# Designing a minibinder against a single-stranded DNA-binding protein

The target was a single-stranded DNA-binding protein from Verrucomicrobiota.

Target sequence: MASYNKVILMGNLTRDPELRYTPKGTPVAAFGMAVNRVLRTESGETRQETTFVDIEAWSQIAERIAKYVKKGSPILVEGRLRLDQWDDKKTGQKRSKLVVVCENFRFVGPAREAEPAEPVEPAEPAVTEPAEPNSLPPPDDDVPF

Starting binder: GPPPPFFMFVIVAGDLEDARERLREQREDQREKFKDWAKSNPEGREALELMEEAFDRVEEELQ

Modelled complex:
């Protein structure tokens, strides 16, 4: 392995997951995650920084997330970083978006919605299908919030 | 209520030895931050365990 790309996040969902299906029927869930960081200043005071991360999950993981995880849920996500790039049709400028592709997740805390007893099998050999980013359903994501 | 513990860990490295060093540094840093929370909060112990399991998987991938 000449390179390595890994992300681990623990935080809370910023919105309910949005579940969609590709033309082949593959489930895709999209959601945001707030990750807070507690810092201690030189004077001993505590500060918080919040980072917002866009997350995308596929296949069985997407269905589990859409079914069991909601806005505010605390989870741990393991995944990889992906930079999506395209040209903005309105301005012609290049646009980019960092997304974490979720490869595994766990509930955090007292498991308010106890995880199913059955382990999720990582059935997909993420073998060779390049993610095919260009056919994304691009219902633009510059929606004003 | 106090905010739940959280962390962000990112390694993108073109060299496995660099990735291992970054893992070591970030893991130590996160462990220190979680210790105090875990002592005073039952949910903190579970979160720490999940974090350690995730880091263990990263170490296995980097072996």

All structures and binding effects described here were predicted by computer, not measured.

## Mutant 1: P2S

Binder Pro2 sat in the N-terminal loop, with no lasting target contact. Serine left the modelled interaction essentially unchanged, and the starting design remained the current lead. Ser2 found no partner either, which probably explains the indifference.

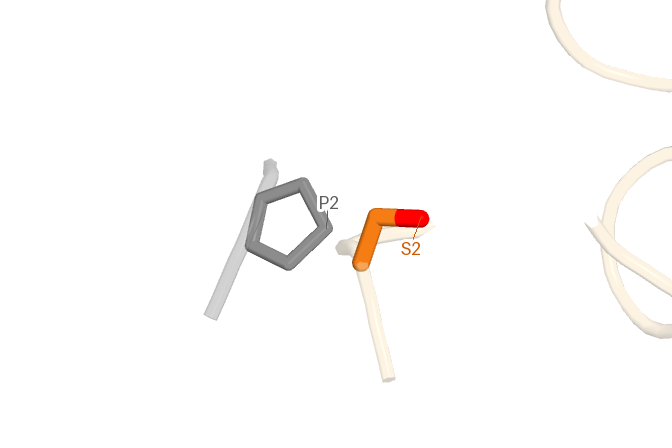
P2S, with the old binder superimposed on the new pose, the old side chain gray and the new orange; target residues, blue in other close-ups, are too distant to appear. Here and below, any dashes link polar atoms that lie close in one sampled model; the text counts only contacts that most of the models share.

## Mutant 2: L62W

At the end of the binder's second helix, Leu62 rested against target Tyr4. Tryptophan brought a predicted loss and was dropped. The mutant could not be placed reliably on the target, so crowding by the larger ring is only a guess.

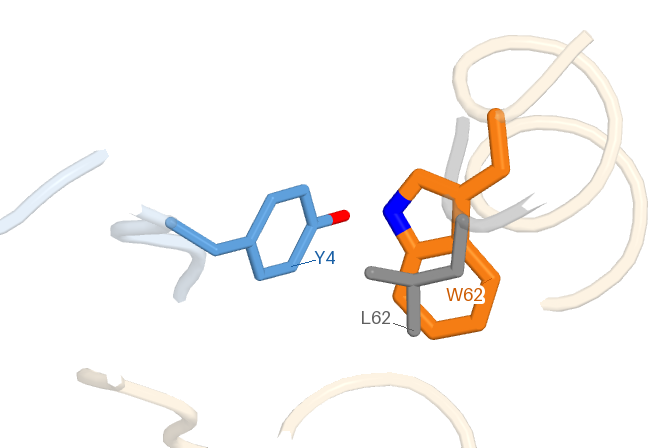
L62W beside target Tyr4.

## Mutant 3: V10L

Val10, in the binder's strand, touched target Val7. Leucine made no real predicted difference and was not kept. It reached target Leu81 instead, perhaps trading one hydrophobic contact for an equivalent one, while binder Ala54 lost touch with target Leu76.

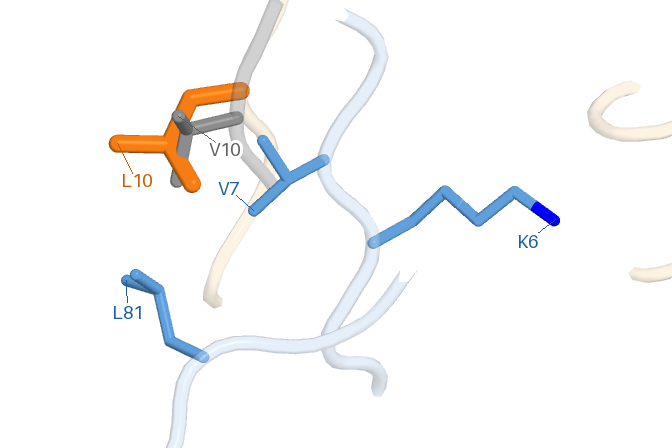
V10L with target Lys6, Val7 and Leu81.

## Mutant 4: D15V

Binder Asp15, in a loop, only grazed target Ala2. With valine the modelled interaction got weaker, so aspartate stayed. No dependable pose emerged, and so faint an original contact does not explain the loss.

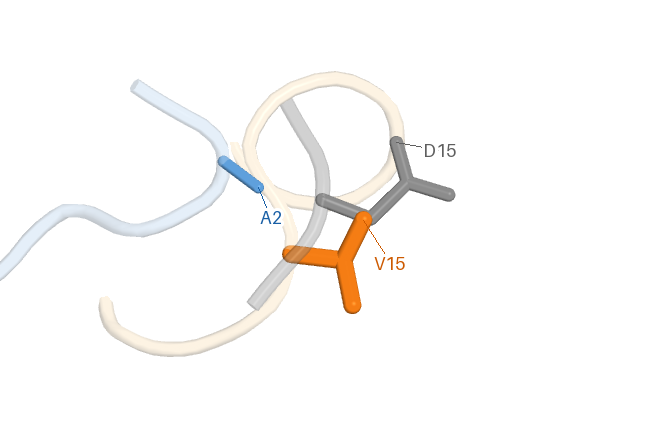
D15V near target Ala2.

## Mutant 5: F6S

Phe6, in the loop before the binder's strand, lay against target Met10. Serine produced a predicted gain, and this mutant became the current lead.

Ser6 contacted target Val35 and Asn36 and hydrogen-bonded to the Asn36 backbone. Binder Pro4 also met target Pro74, and binder Lys33 was no longer close to the like charge of target Arg37. A small polar residue may have let the loop settle against exposed backbone while easing that repulsion.

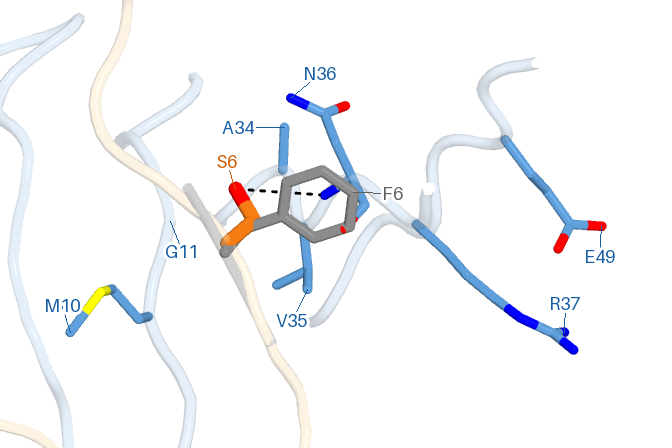
F6S among target residues including Met10, Val35, Asn36 and Arg37.

## Mutant 6: S6L+F7E+I11D+R57W

Binder Ser6 touched target Val35 and Asn36. In the strand, Phe7 covered target Ile8, Met10 and Leu76, and Ile11 touched target Tyr4; their backbones paired with target Met10 and Lys6, respectively. Arg57, in the second helix, formed a salt bridge with target Glu78.

The predicted loss was large, and the current lead stood. No reliable pose was found. Putting negative charges into the hydrophobic face of a paired strand is a plausible cause, although no change was tested alone.

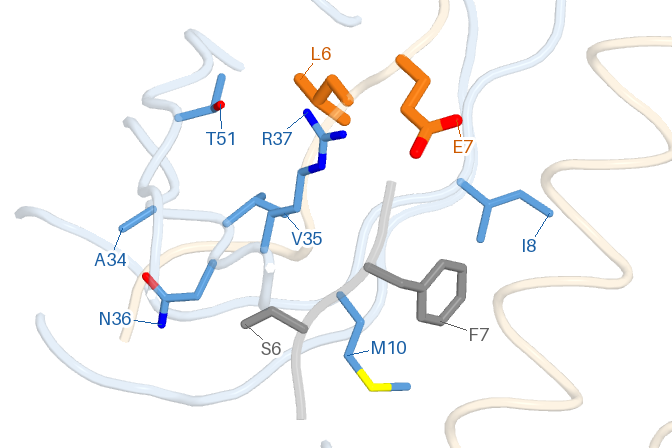
F7E and S6L, superimposed on the earlier design's pose, with target residues including Ile8, Met10, Val35 and Asn36.

## Mutant 7: S6N+F9L+L50I+R57Q

Binder Ser6 bonded to the backbone of target Asn36, and Phe9 leaned on target Ile8. In the second helix, Leu50 touched target Arg106 and Val108, while Arg57 paired with target Glu78 but lay near the positive Arg106.

The modelled interaction held level, and none of the changes was adopted. Asn6 touched target Met10 and Asn36, and Leu9 kept only its backbone bond to Ile8. Ile50 met target Met10, Leu76 and Val108, while Gln57 hydrogen-bonded to Glu78. New packing and reduced repulsion may have offset the lost contacts, including the salt bridge.

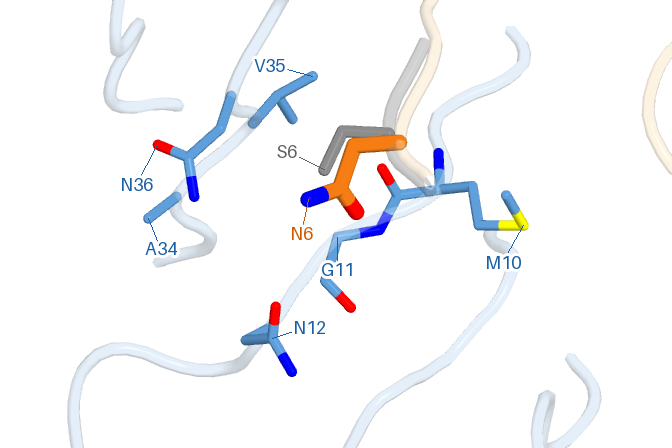
S6N with nearby target residues, including Met10, Val35 and Asn36.

## Mutant 8: E46R

Glu46, in the binder's second helix, merely brushed target Gly109. Arginine made the modelled interaction stronger and joined Ser6 in the current lead.

Arg46 hydrogen-bonded to the backbone of target Phe107 and lay against Val108. Its long reach apparently outweighed both the nearby positive charge of target Arg106 and the loss of binder Pro4's contact with target Pro74.

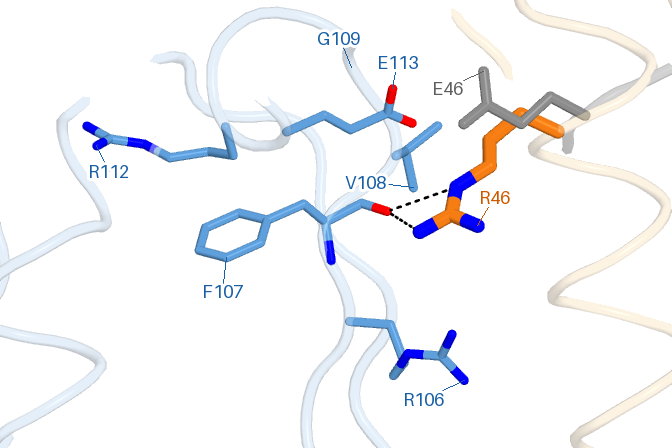
E46R alongside target residues including Arg106, Phe107, Val108 and Gly109.

## Mutant 9: M8A

From the binder's strand, Met8 contacted target Leu9, Val35 and Thr51. Trimming it to alanine was predicted to be roughly neutral, and the current lead was retained. Ala8 only skimmed target Ile8, Leu9 and Val35, suggesting that methionine's packing had offered little net benefit.

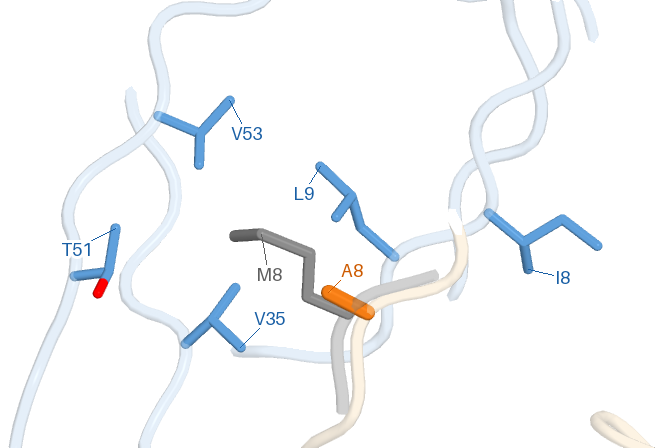
M8A with target Ile8, Leu9, Val35, Thr51 and Val53.

## Mutant 10: A47K

Ala47, in the binder's second helix, sat against target Met10. A predicted loss followed the switch to lysine, which was discarded. Lys47 touched target Met10 and Val108, but binder Phe34 lost Met10 and binder Ala54 lost target Glu78. The long, charged side chain probably disturbed a close fit.

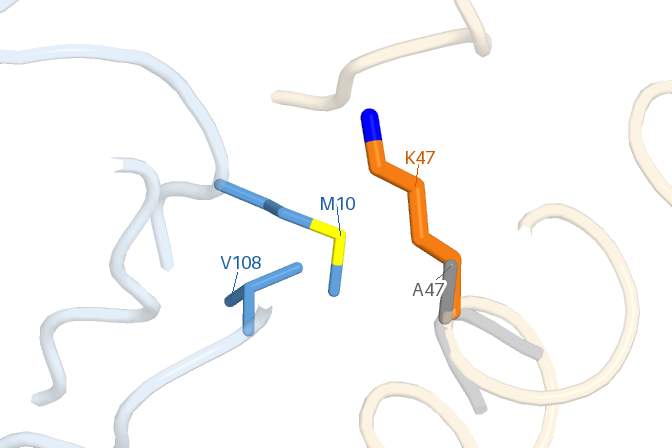
A47K beside target Met10 and Val108.

## Mutant 11: F7Y+M8A+F9M+R46Y

Along the binder's strand, Phe7 touched target Ile8, Met10 and Leu76, Met8 touched Leu9, Val35 and Thr51, and Phe9 touched Ile8. Binder Arg46 bonded to the backbone of target Phe107.

Together the changes gave a predicted gain, and all four entered the current lead. Tyr7 kept the backbone bond to target Met10, while binder Met51 took over Phe7's packing partners. Met9 spread across target Lys6, Val7 and Ile8, and Tyr46 hydrogen-bonded to target Arg106, replacing a like-charge encounter. Repacking and relief of repulsion may both have helped. No single change can be credited, and M8A alone had been neutral.

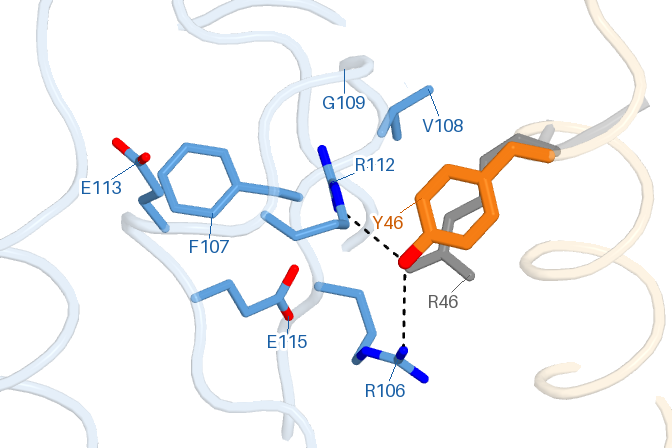
R46Y with target residues including Arg106, Phe107 and Val108.

## Mutant 12: V12L+L16V+A54I+V58I

Val12 in the binder's strand lightly brushed target Tyr4, Asn5 and Leu81, and Leu16 in the first helix touched target Ala2. In the second helix, Ala54 fitted against target Ile8, Leu76 and Glu78, and Val58 against Tyr4, Lys6 and Ile8.

The modelled interaction got much weaker, and the mutant was set aside. Leu12 reached target Asn5 and Ile54 kept alanine's partners, but Val16 scarcely reached Ala2 and Ile58 lost Tyr4. Binder Met9 and Tyr46 also lost contacts, and Arg57 came near the positive target Lys6. Extra bulk beneath the helix may have shifted the interface, though the individual effects were not separated.

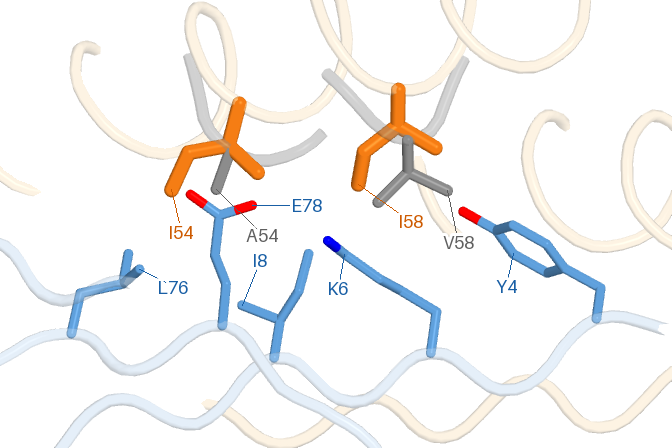
A54I and V58I with target Tyr4, Lys6, Ile8, Leu76 and Glu78.

## Mutant 13: D29E

Asp29, in the binder's first helix, had no consistent target partner. Glutamate led to a predicted loss and was not carried forward. It made no steady contact either. The bond from binder Tyr46 to target Arg106 disappeared, but the contacts offer no clear explanation.

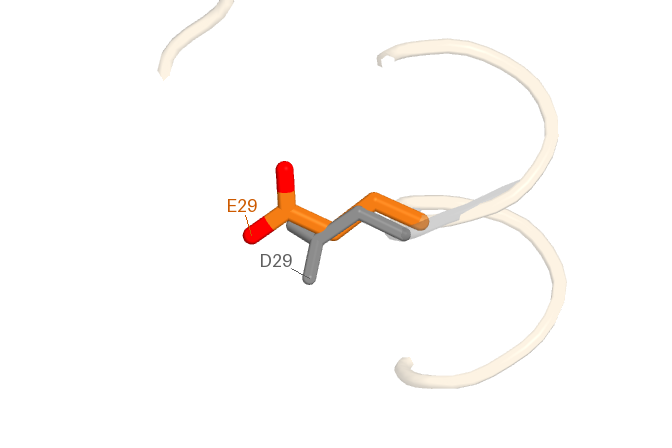
D29E, with no target residue near enough to show.

## Mutant 14: P5G

Binder Pro5, in the N-terminal loop, made glancing contact with target Met10. Glycine gave neither a predicted gain nor a loss, so proline stayed. Gly5 just brushed target Met10 and Gly11. Binder Tyr46 again lost its bond to target Arg106, suggesting that this bond alone was not decisive.

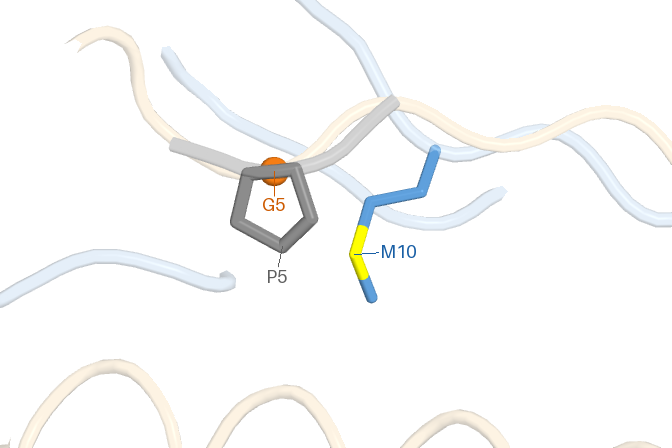
P5G near target Met10.

## Mutant 15: E49D

Glu49, in the binder's second helix, made no stable target contact. With aspartate the modelled interaction stayed about the same, and the current lead held. Asp49 also had no partner, so shortening the side chain presumably mattered little.

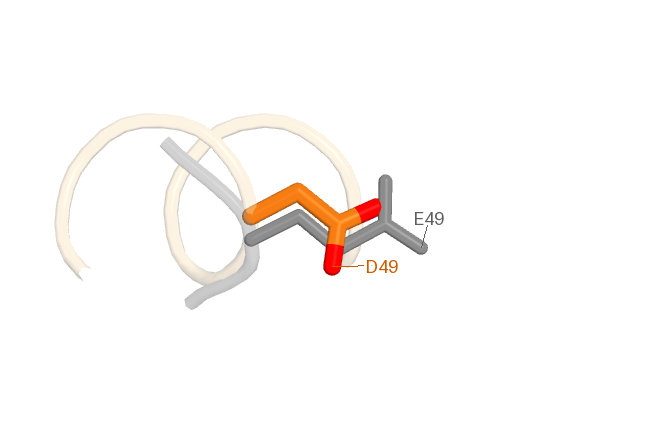
E49D, with no target residue within drawing distance.

## Mutant 16: G14D+Y46F+E61D+L62G

Gly14, in a binder loop, skimmed target Met1, Ala2 and Ser3, and binder Tyr46 bonded to target Arg106. At the second helix's end, Glu61 hydrogen-bonded to target Tyr4 and formed a salt bridge with Lys6, while Leu62 rested on Tyr4.

A large predicted loss ruled this mutant out. Asp14 remained marginal, and Phe46 touched target Val108 instead of Arg106. Asp61 kept only the salt bridge, Gly62 made no lasting contact, and binder Val58 also left Tyr4. Uncovering that target ring probably contributed, although the four changes were not tested separately.

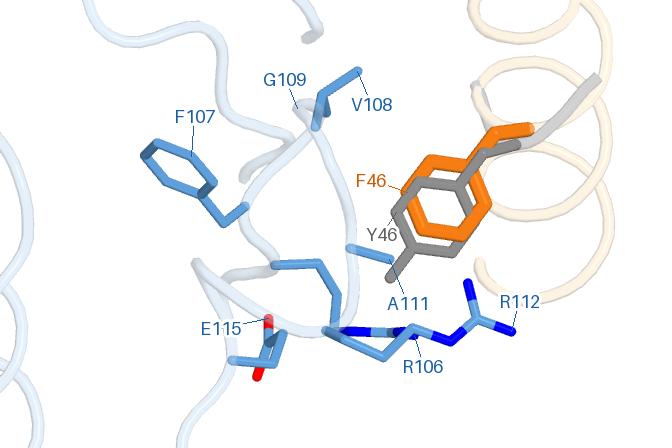
Y46F with target residues including Arg106, Phe107 and Val108.

## The final design

Mutant 11 was the best overall. It carried F6S+F7Y+M8A+F9M+E46Y relative to the start, and its modelled interaction was far stronger, with a confidently predicted interface.

Final binder: GPPPPSYAMVIVAGDLEDARERLREQREDQREKFKDWAKSNPEGRYALELMEEAFDRVEEELQ

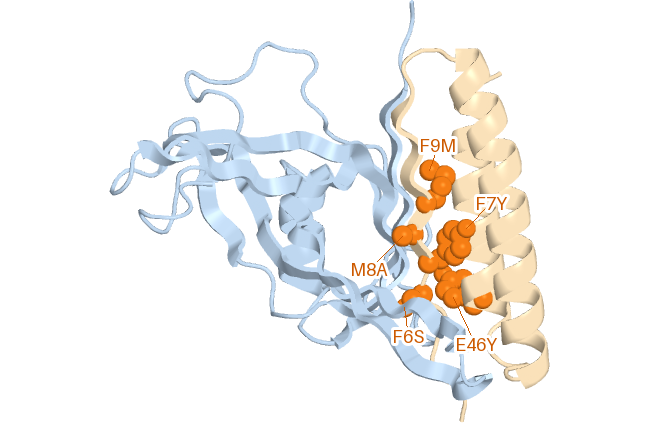
The final complex, with the target pale blue, the binder pale orange and side chains that differ from the start as orange spheres.

## What this target wants from a binder

The predictions favored a strand whose positions 7, 9, 11 and 13 paired with the backbone of target Met10, Ile8, Lys6 and Tyr4. Uncharged, largely hydrophobic side chains suited this strand, although position 8 needed little bulk. Beside it, a helix covered target Ile8, Met10 and Leu76, combining compact Ala47, Ala54 and Val58 with the larger Met51 and Phe55.

At the edges, the models favored a small polar serine at binder position 6 and a long hydrogen-bond donor, arginine or tyrosine, at 46. Binder Glu53, Arg57 and Glu61 complemented the charges of target Arg106, Glu78 and Lys6, while binder Val58, Glu61 and Leu62 gathered around target Tyr4.

The predictions disfavored L62W, A47K and, for unclear reasons, D15V and D29E. Less directly, the combined mutants argued against charging the strand's hydrophobic face, enlarging positions 54 and 58, or shortening the side chains around target Tyr4.